Interviewer: The target is a MarR family transcriptional regulator from Hyphomicrobiaceae, possibly a single domain of it: MSQSSLSPAELESAIHMLHRAGQCADDLFSAGVEHAQLTPRQYIVLRCAASSEGASQTDLVDATGIDRSTLADIVRRLVERGYLGRERKRRASGLYGVQVRRESVEVLASTQPITESCERQLLDAVAPGDREAFLRSLRSIVTTFGPISSARVASKTAQPSGDDASGPDEIKARPATASANLNV

The starting minibinder is: PTLEEMADNVQSAQGKMTKVLYNAVVTKRQTGGEPAERAARIEKLALEVLDELDALDADLEKAIAQ

Co-folded model of the target and the binder:
């Protein structure tokens, strides 16, 4: 781990603080799902699949921000455990959907209240009057840069081009993926 | 409908019934009394329907493979 001496302004930079806040959120989330014998990423993918009927792997990449190859491995493992099933036919999009199976119902139902508690704990650090603005700002960042970040990860995986000095490519932001709504 | 269309419809029904099961399990776990007892009955019925849908899916799979 790099231990360069950072100035106070660098320690308070938006990028640094988002990284630090993300680490804290990951720690809360990991503790909450440990009992389920799923990694946090596995649980997020299972949860996203449960919120829709037959989400494609591309839909899941878009909803989770997990790179395509890692997402495919997670889906494969969840199918192997019986938590997901693949549709037999390609959709009109040319992609197979995945379906949540009954075997996942207990893990989803037992974990949901725990993850909701983790969410409340995280937001308790934000003043009540600021919470909606905070979430809007996070959504704005994800909506604006999420497609760019996913495209860069996929490009580096497929072509080791040494594209590490480039800024993000300009990509038109898509509207937020409404399929992340959980009505399970 | 073709056999493949019937199998697709069974898969759709399995997904919908899994959502019914999930909501029943959540209700049973998070309430007590009459709501929890009714949710437990719904859970039992949903599992029975899923058993039959799984069997029907297997029957249709076999028929399609012919």
């Amino acid at each position: 781990m790099s231990q360069s001496s950072l100035s106070p302004a660098e320690l308070e930079s938006a990028i640094h603080m988002l990284h630090r806040a993300g680490q804290c959120a990951d720690d809360l989330f990991s503790a909450g799902v440990e009992h389920a014998q799923l990694t946090p990423r596995q649980y997020i993918v299972l949860r996203c699949a449960a919120s829709s009927e037959g989400a494609s792997q591309t839909d899941l990449v878009d909803a989770t921000g997990i790179d395509r190859s890692t997402l495919a491995d997670i889906v494969r493992r969840l199918v192997e455990r019986g938590y997901l099933g693949r549709e037999r036919k390609r959709r009109a999009s040319g992609l197979y959907g995945v379906q949540v199976r009954r075997e996942s119902v207990e893990v989803l139902a037992s974990t949901q209240p725990i993850t909701e508690s983790c969410e409340r704990q995280l937001l308790d650090a934000v003043a009540p009057g600021d919470r909606e603005a905070f979430l809007r700002s996070l959504r704005s960042i994800v909506t604006t840069f999420g497609p760019i970040s996913s495209a860069r990860v996929a490009s580096k995986t497929a072509q080791p081009s040494g594209d590490d000095a480039s800024g993000p490519d300009e990509i038109k932001a898509r509207p937020a993926t409404a399929s992340a709504n959980l009505n399970v | 409908p073709t056999l493949e269309e019937m199998a697709d419809n069974v898969q759709s029904a399995q997904g919908k019934m899994t959502k019914v099961l999930y909501n029943a399990v959540v209700t049973k776990r998070q309430t007590g009394g009459e709501p929890a007892e009714r949710a437990a009955r719904i859970e039992k019925l949903a599992l029975e329907v899923l058993d039959e849908l799984d069997a029907l899916d297997a029957d249709l799979e076999k028929a399609i493979a012919q």

Designer: All structures and outcomes here are computed predictions, with no experimental check.

Interviewer: What happens with R41E? Binder R41, in helix 2, has no stable contact with the target.

Designer: Predicted binding is about the same. E41 makes no lasting contact either, which probably explains why reversing the charge matters so little. Binder D8 stops packing against target K89, and the starting design remains the reference.

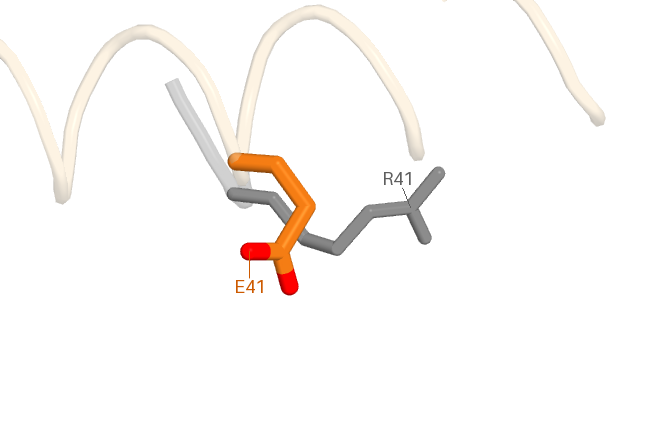
R41E, with the old side chain in gray and the new in orange; target residues, blue in the close-ups, are too distant to appear here. Only one of the repeated predictions is pictured each time, with dashes for its possible hydrogen bonds; the text counts only contacts that most of the models share.

Interviewer: And K19R, in helix 1, where the lysine only grazes target E53?

Designer: It is computed to be neutral and is not kept. The arginine forms a salt bridge with E53 and a hydrogen bond to the target's S51 backbone. Such polar contacts may do little more than repay the cost of shedding water.

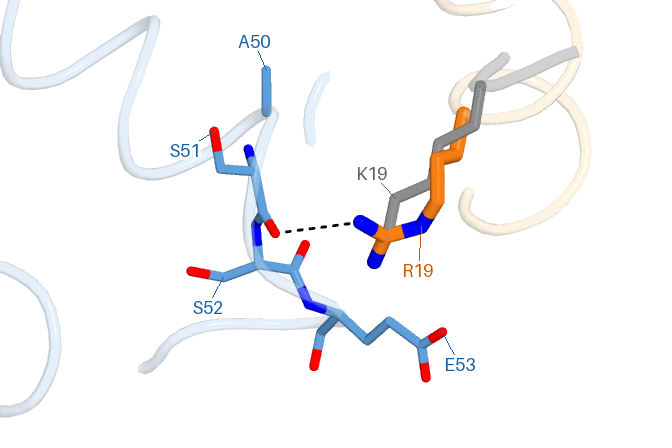
K19R with target A50, S51, S52 and E53.

Interviewer: Binder E61, in helix 2, lies against target R88 and forms a salt bridge with it. What about E61F?

Designer: The variant performs much like the reference in silico, so the glutamate stays. F61 finds no steady partner. Losing the bridge may be tolerable because binder D57 also pairs with R88.

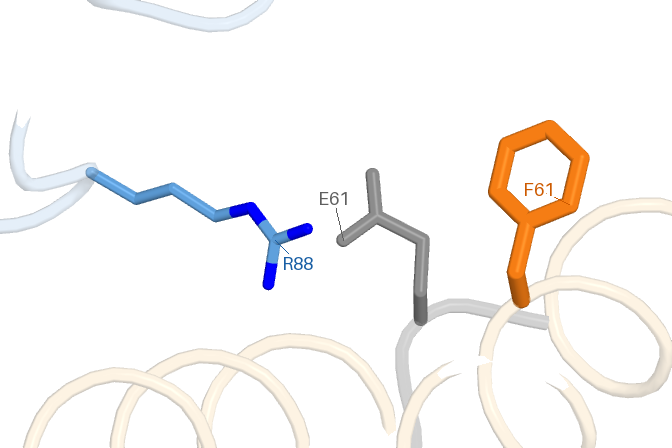
E61F with target R88.

Interviewer: Next is V25Y. This helix 1 valine nestles against target V105 and A109.

Designer: That is predicted to diminish binding. The tyrosine keeps A109 but loses V105, while binder R29 loses its salt bridge to target E106 and its contact with S110. The ring is probably too bulky for this spot and shifts the binder. V25 is retained.

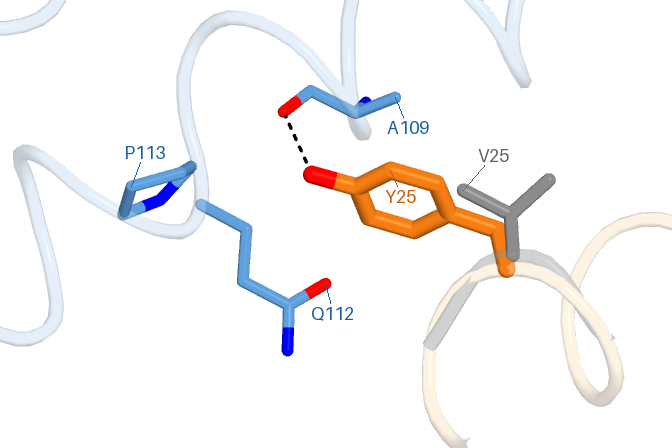
V25Y with target A109, Q112 and P113, the old binder overlaid on the new pose.

Interviewer: What does D57F do? The aspartate, in helix 2, has a salt bridge to target R88.

Designer: It is predicted to boost binding and becomes the reference. F57 rests against R88, and binder D8 gains a salt bridge to that arginine. An aromatic ring suits arginine's flat, charged end and its hydrocarbon stem, so R88 plausibly gains a packing surface while still pairing with acids. A close approach of like charges, binder E43 and target E106, also disappears.

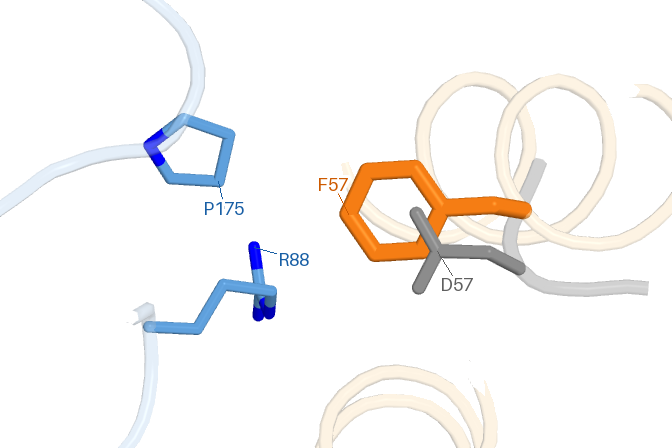
D57F with target R88 and P175.

Interviewer: In that design, A7 of helix 1 also sits against target R88. How does A7E fare?

Designer: It underperforms in silico, so alanine stays. Despite its complementary charge, E7 hardly reaches R88. Binder D8 loses its bridge to R88, and binder Q11 loses hydrogen bonds with target R88 and Q99. The longer side chain seems to disturb an arrangement that alanine accommodates.

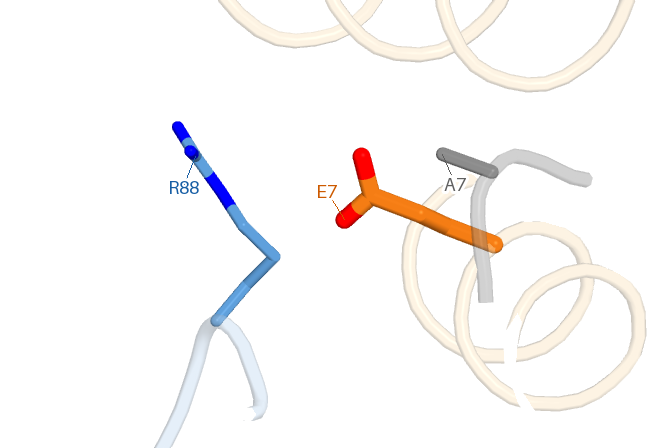
A7E with target R88.

Interviewer: Back at binder E61, still bridged to target R88, what about E61V?

Designer: This variant is expected to be a weaker binder and is dropped. Valine makes only marginal contact with R88, and binder A7 loses its packing there. Since E61F was tolerated alongside D57, the bridge may matter more now that position 57 is uncharged.

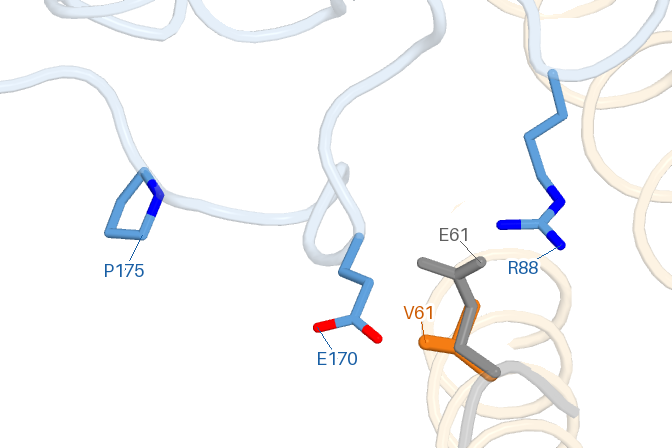
E61V with target R88, E170 and P175.

Interviewer: Binder E4, near the start of helix 1, just brushes target R88. What comes of E4P?

Designer: Predicted binding hardly moves, and the reference stands. Proline brushes R88 too, and is often tolerated in a helix's first turn. Farther along, binder Y22 and V26 lose contact with target A109, at no evident cost.

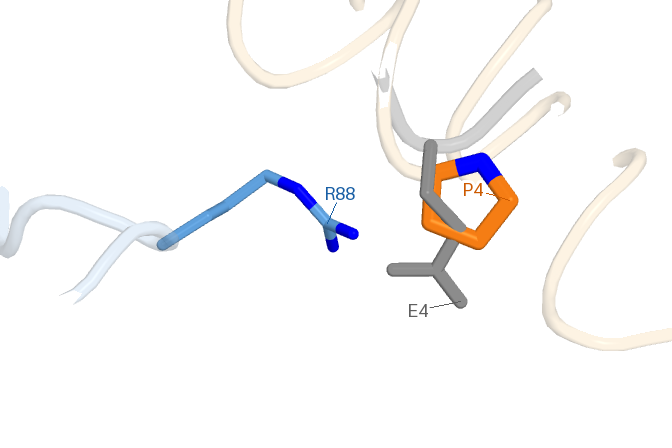
E4P with target R88.

Interviewer: And E61H, again replacing the glutamate that pairs with target R88?

Designer: It is computed to be unfavorable, so E61 remains. Histidine holds no steady contact, and binder A7 again comes away from R88. As with valine, this suggests that a negative charge here helps position the arginine once F57 is present.

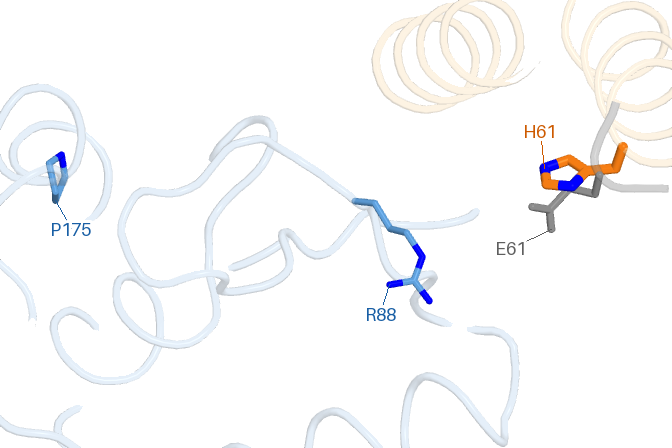
E61H with target R88 and P175.

Interviewer: What about E4S, at the binder glutamate that skims target R88?

Designer: The variant is predicted to bind about as well as the reference and is set aside. Serine makes a hydrogen bond to R88, but that probably adds little to an arginine already well supplied with partners.

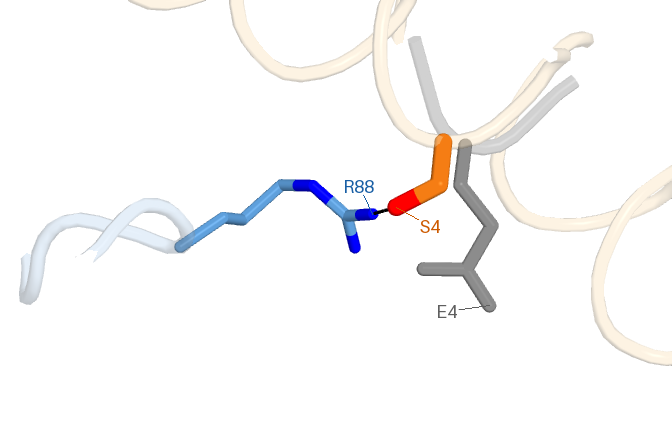
E4S with target R88.

Interviewer: Binder L21, in the middle of helix 1, packs against target V105. What happens with L21R?

Designer: It is predicted to bind far worse, and leucine stays. No reliable pose emerges, so new contacts cannot be described. A likely cause is that a long, charged side chain is forced against a hydrophobic residue, close to the positive charge of target R102.

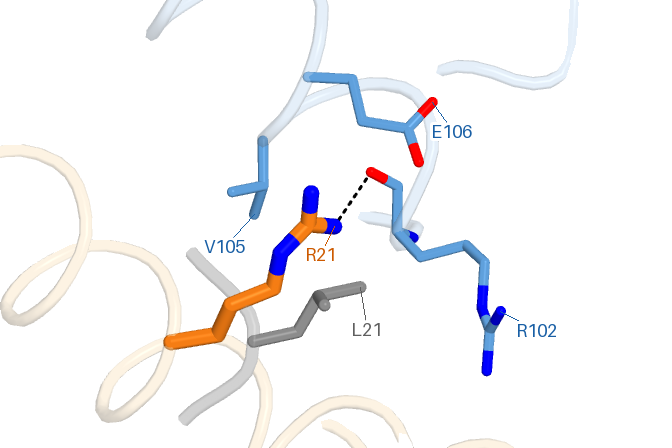
L21R with target R102, V105 and E106.

Interviewer: Then G15S, also in helix 1. The glycine makes faint contact with target Q99.

Designer: It outperforms the reference in silico and replaces it, with F57 carried along. Serine itself only grazes target E53 and Q99. Binder Q14 gains a hydrogen bond to Q99, and binder Q11 trades its hydrogen bond with Q99 for packing. Meanwhile, binder T18 loses target V100, and binder V25 loses target A109. Serine may steady the helix relative to flexible glycine, though these mixed changes do not settle the cause.

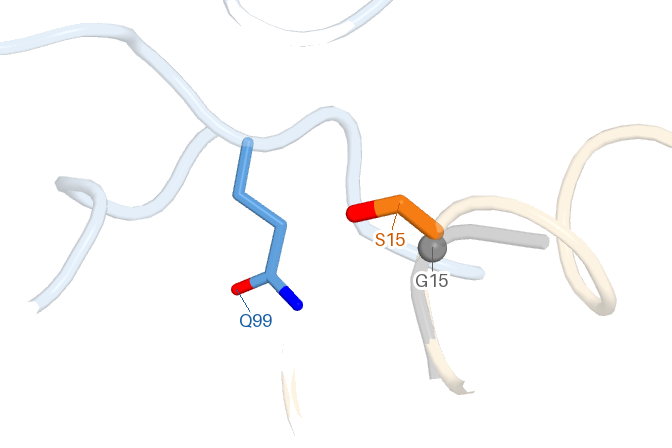
G15S with target Q99.

Interviewer: In helix 2, binder L50 packs against target R102 and shares a backbone hydrogen bond with it. What does L50N do?

Designer: The substitution is predicted to diminish binding and is not adopted. Asparagine still touches R102, and binder T18 now does too, but the hydrogen bond is gone. Leucine's nonpolar bulk probably holds the arginine's stem in place better than a short, polar side chain can.

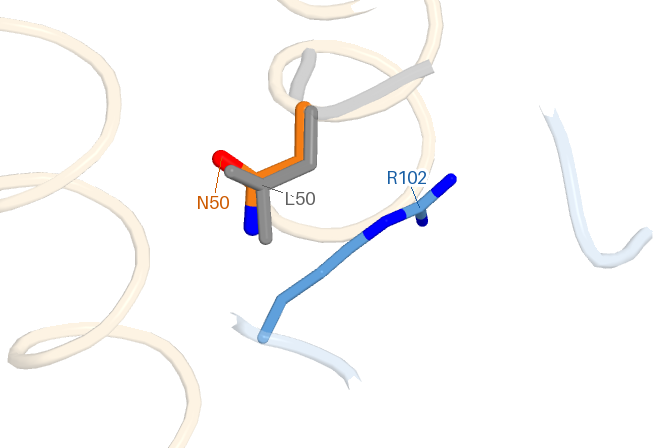
L50N with target R102, the old binder overlaid on the new pose.

Interviewer: How about E4D, shortening the binder glutamate at the fringe of target R88?

Designer: It comes out level in silico, leaving the reference unchanged. D4 forms a salt bridge with R88, and binder V25 regains target A109. With proline, serine and aspartate all computed to be neutral, position 4 appears to contribute little.

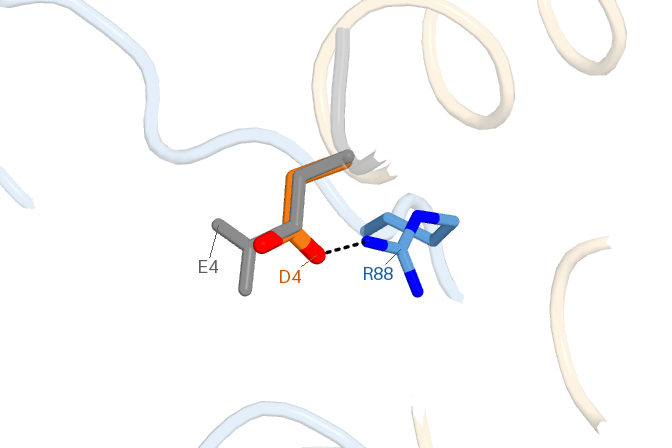
E4D with target R88, the old binder overlaid on the new pose.

Interviewer: And K16V? This helix 1 lysine has only a glancing contact with target E53.

Designer: No real change in binding is predicted, so it is not carried forward. Valine has no persistent target contact. As with K19R, contact with E53 seems to count for little.

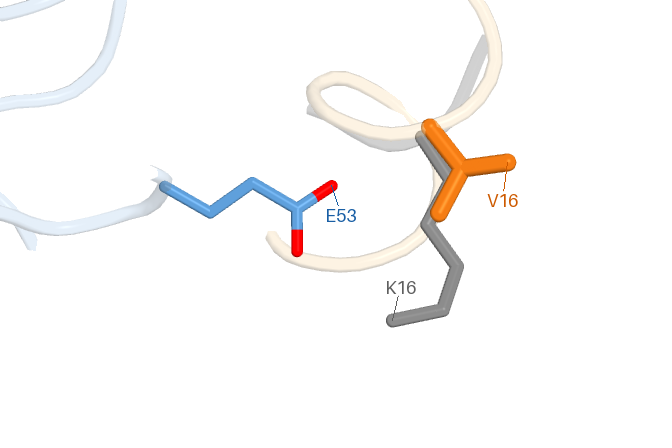
K16V with target E53.

Interviewer: Which design is best overall?

Designer: The one combining D57F and G15S. It has a confidently modelled interface and is expected to be a much stronger binder than the starting design. Its sequence is: PTLEEMADNVQSAQSKMTKVLYNAVVTKRQTGGEPAERAARIEKLALEVLDELDALFADLEKAIAQ

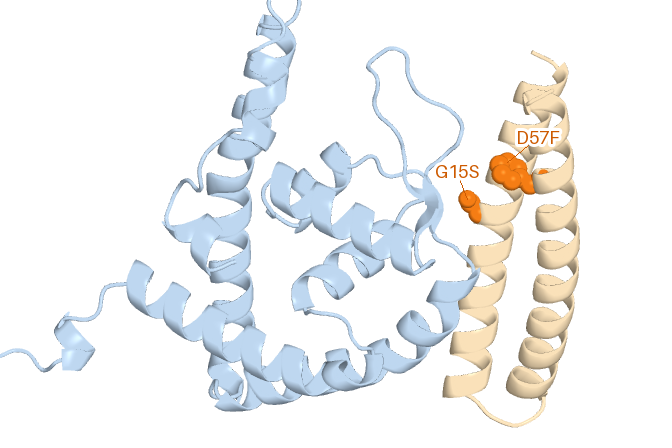
The final complex, with the target pale blue, the binder pale orange and the side chains that differ from the start as orange spheres.

Interviewer: What does this target want from a binder?

Designer: The predictions favor nonpolar packing on the target helix carrying V105, L108 and A109, supplied by binder L21, Y22 and V25. Leucine suits position 21 and compact valine suits 25. Polar contacts border this patch: binder Y22 hydrogen-bonds to target R47 and Q112, and binder R29 pairs with target E106, although neither binder position was varied.

They also favor surrounding target arginines with both packing groups and acids. Target R102 has binder L50 alongside the untested D51 and D54. Target R88 has aromatic F57 and small A7, with D8 and E61 supplying charge. Between these sites, serine is preferred to glycine at binder position 15, near where binder Q11 and Q14 meet target Q99.

The predictions argue most strongly against arginine at binder position 21. They also disfavor tyrosine at 25, glutamate at 7, asparagine at 50, and removing the acid at 61 once F57 is in place. Binder positions 4, 16, 19 and 41 tolerate the substitutions tried, and extra polar contacts from 4 or 19 bring no predicted gain.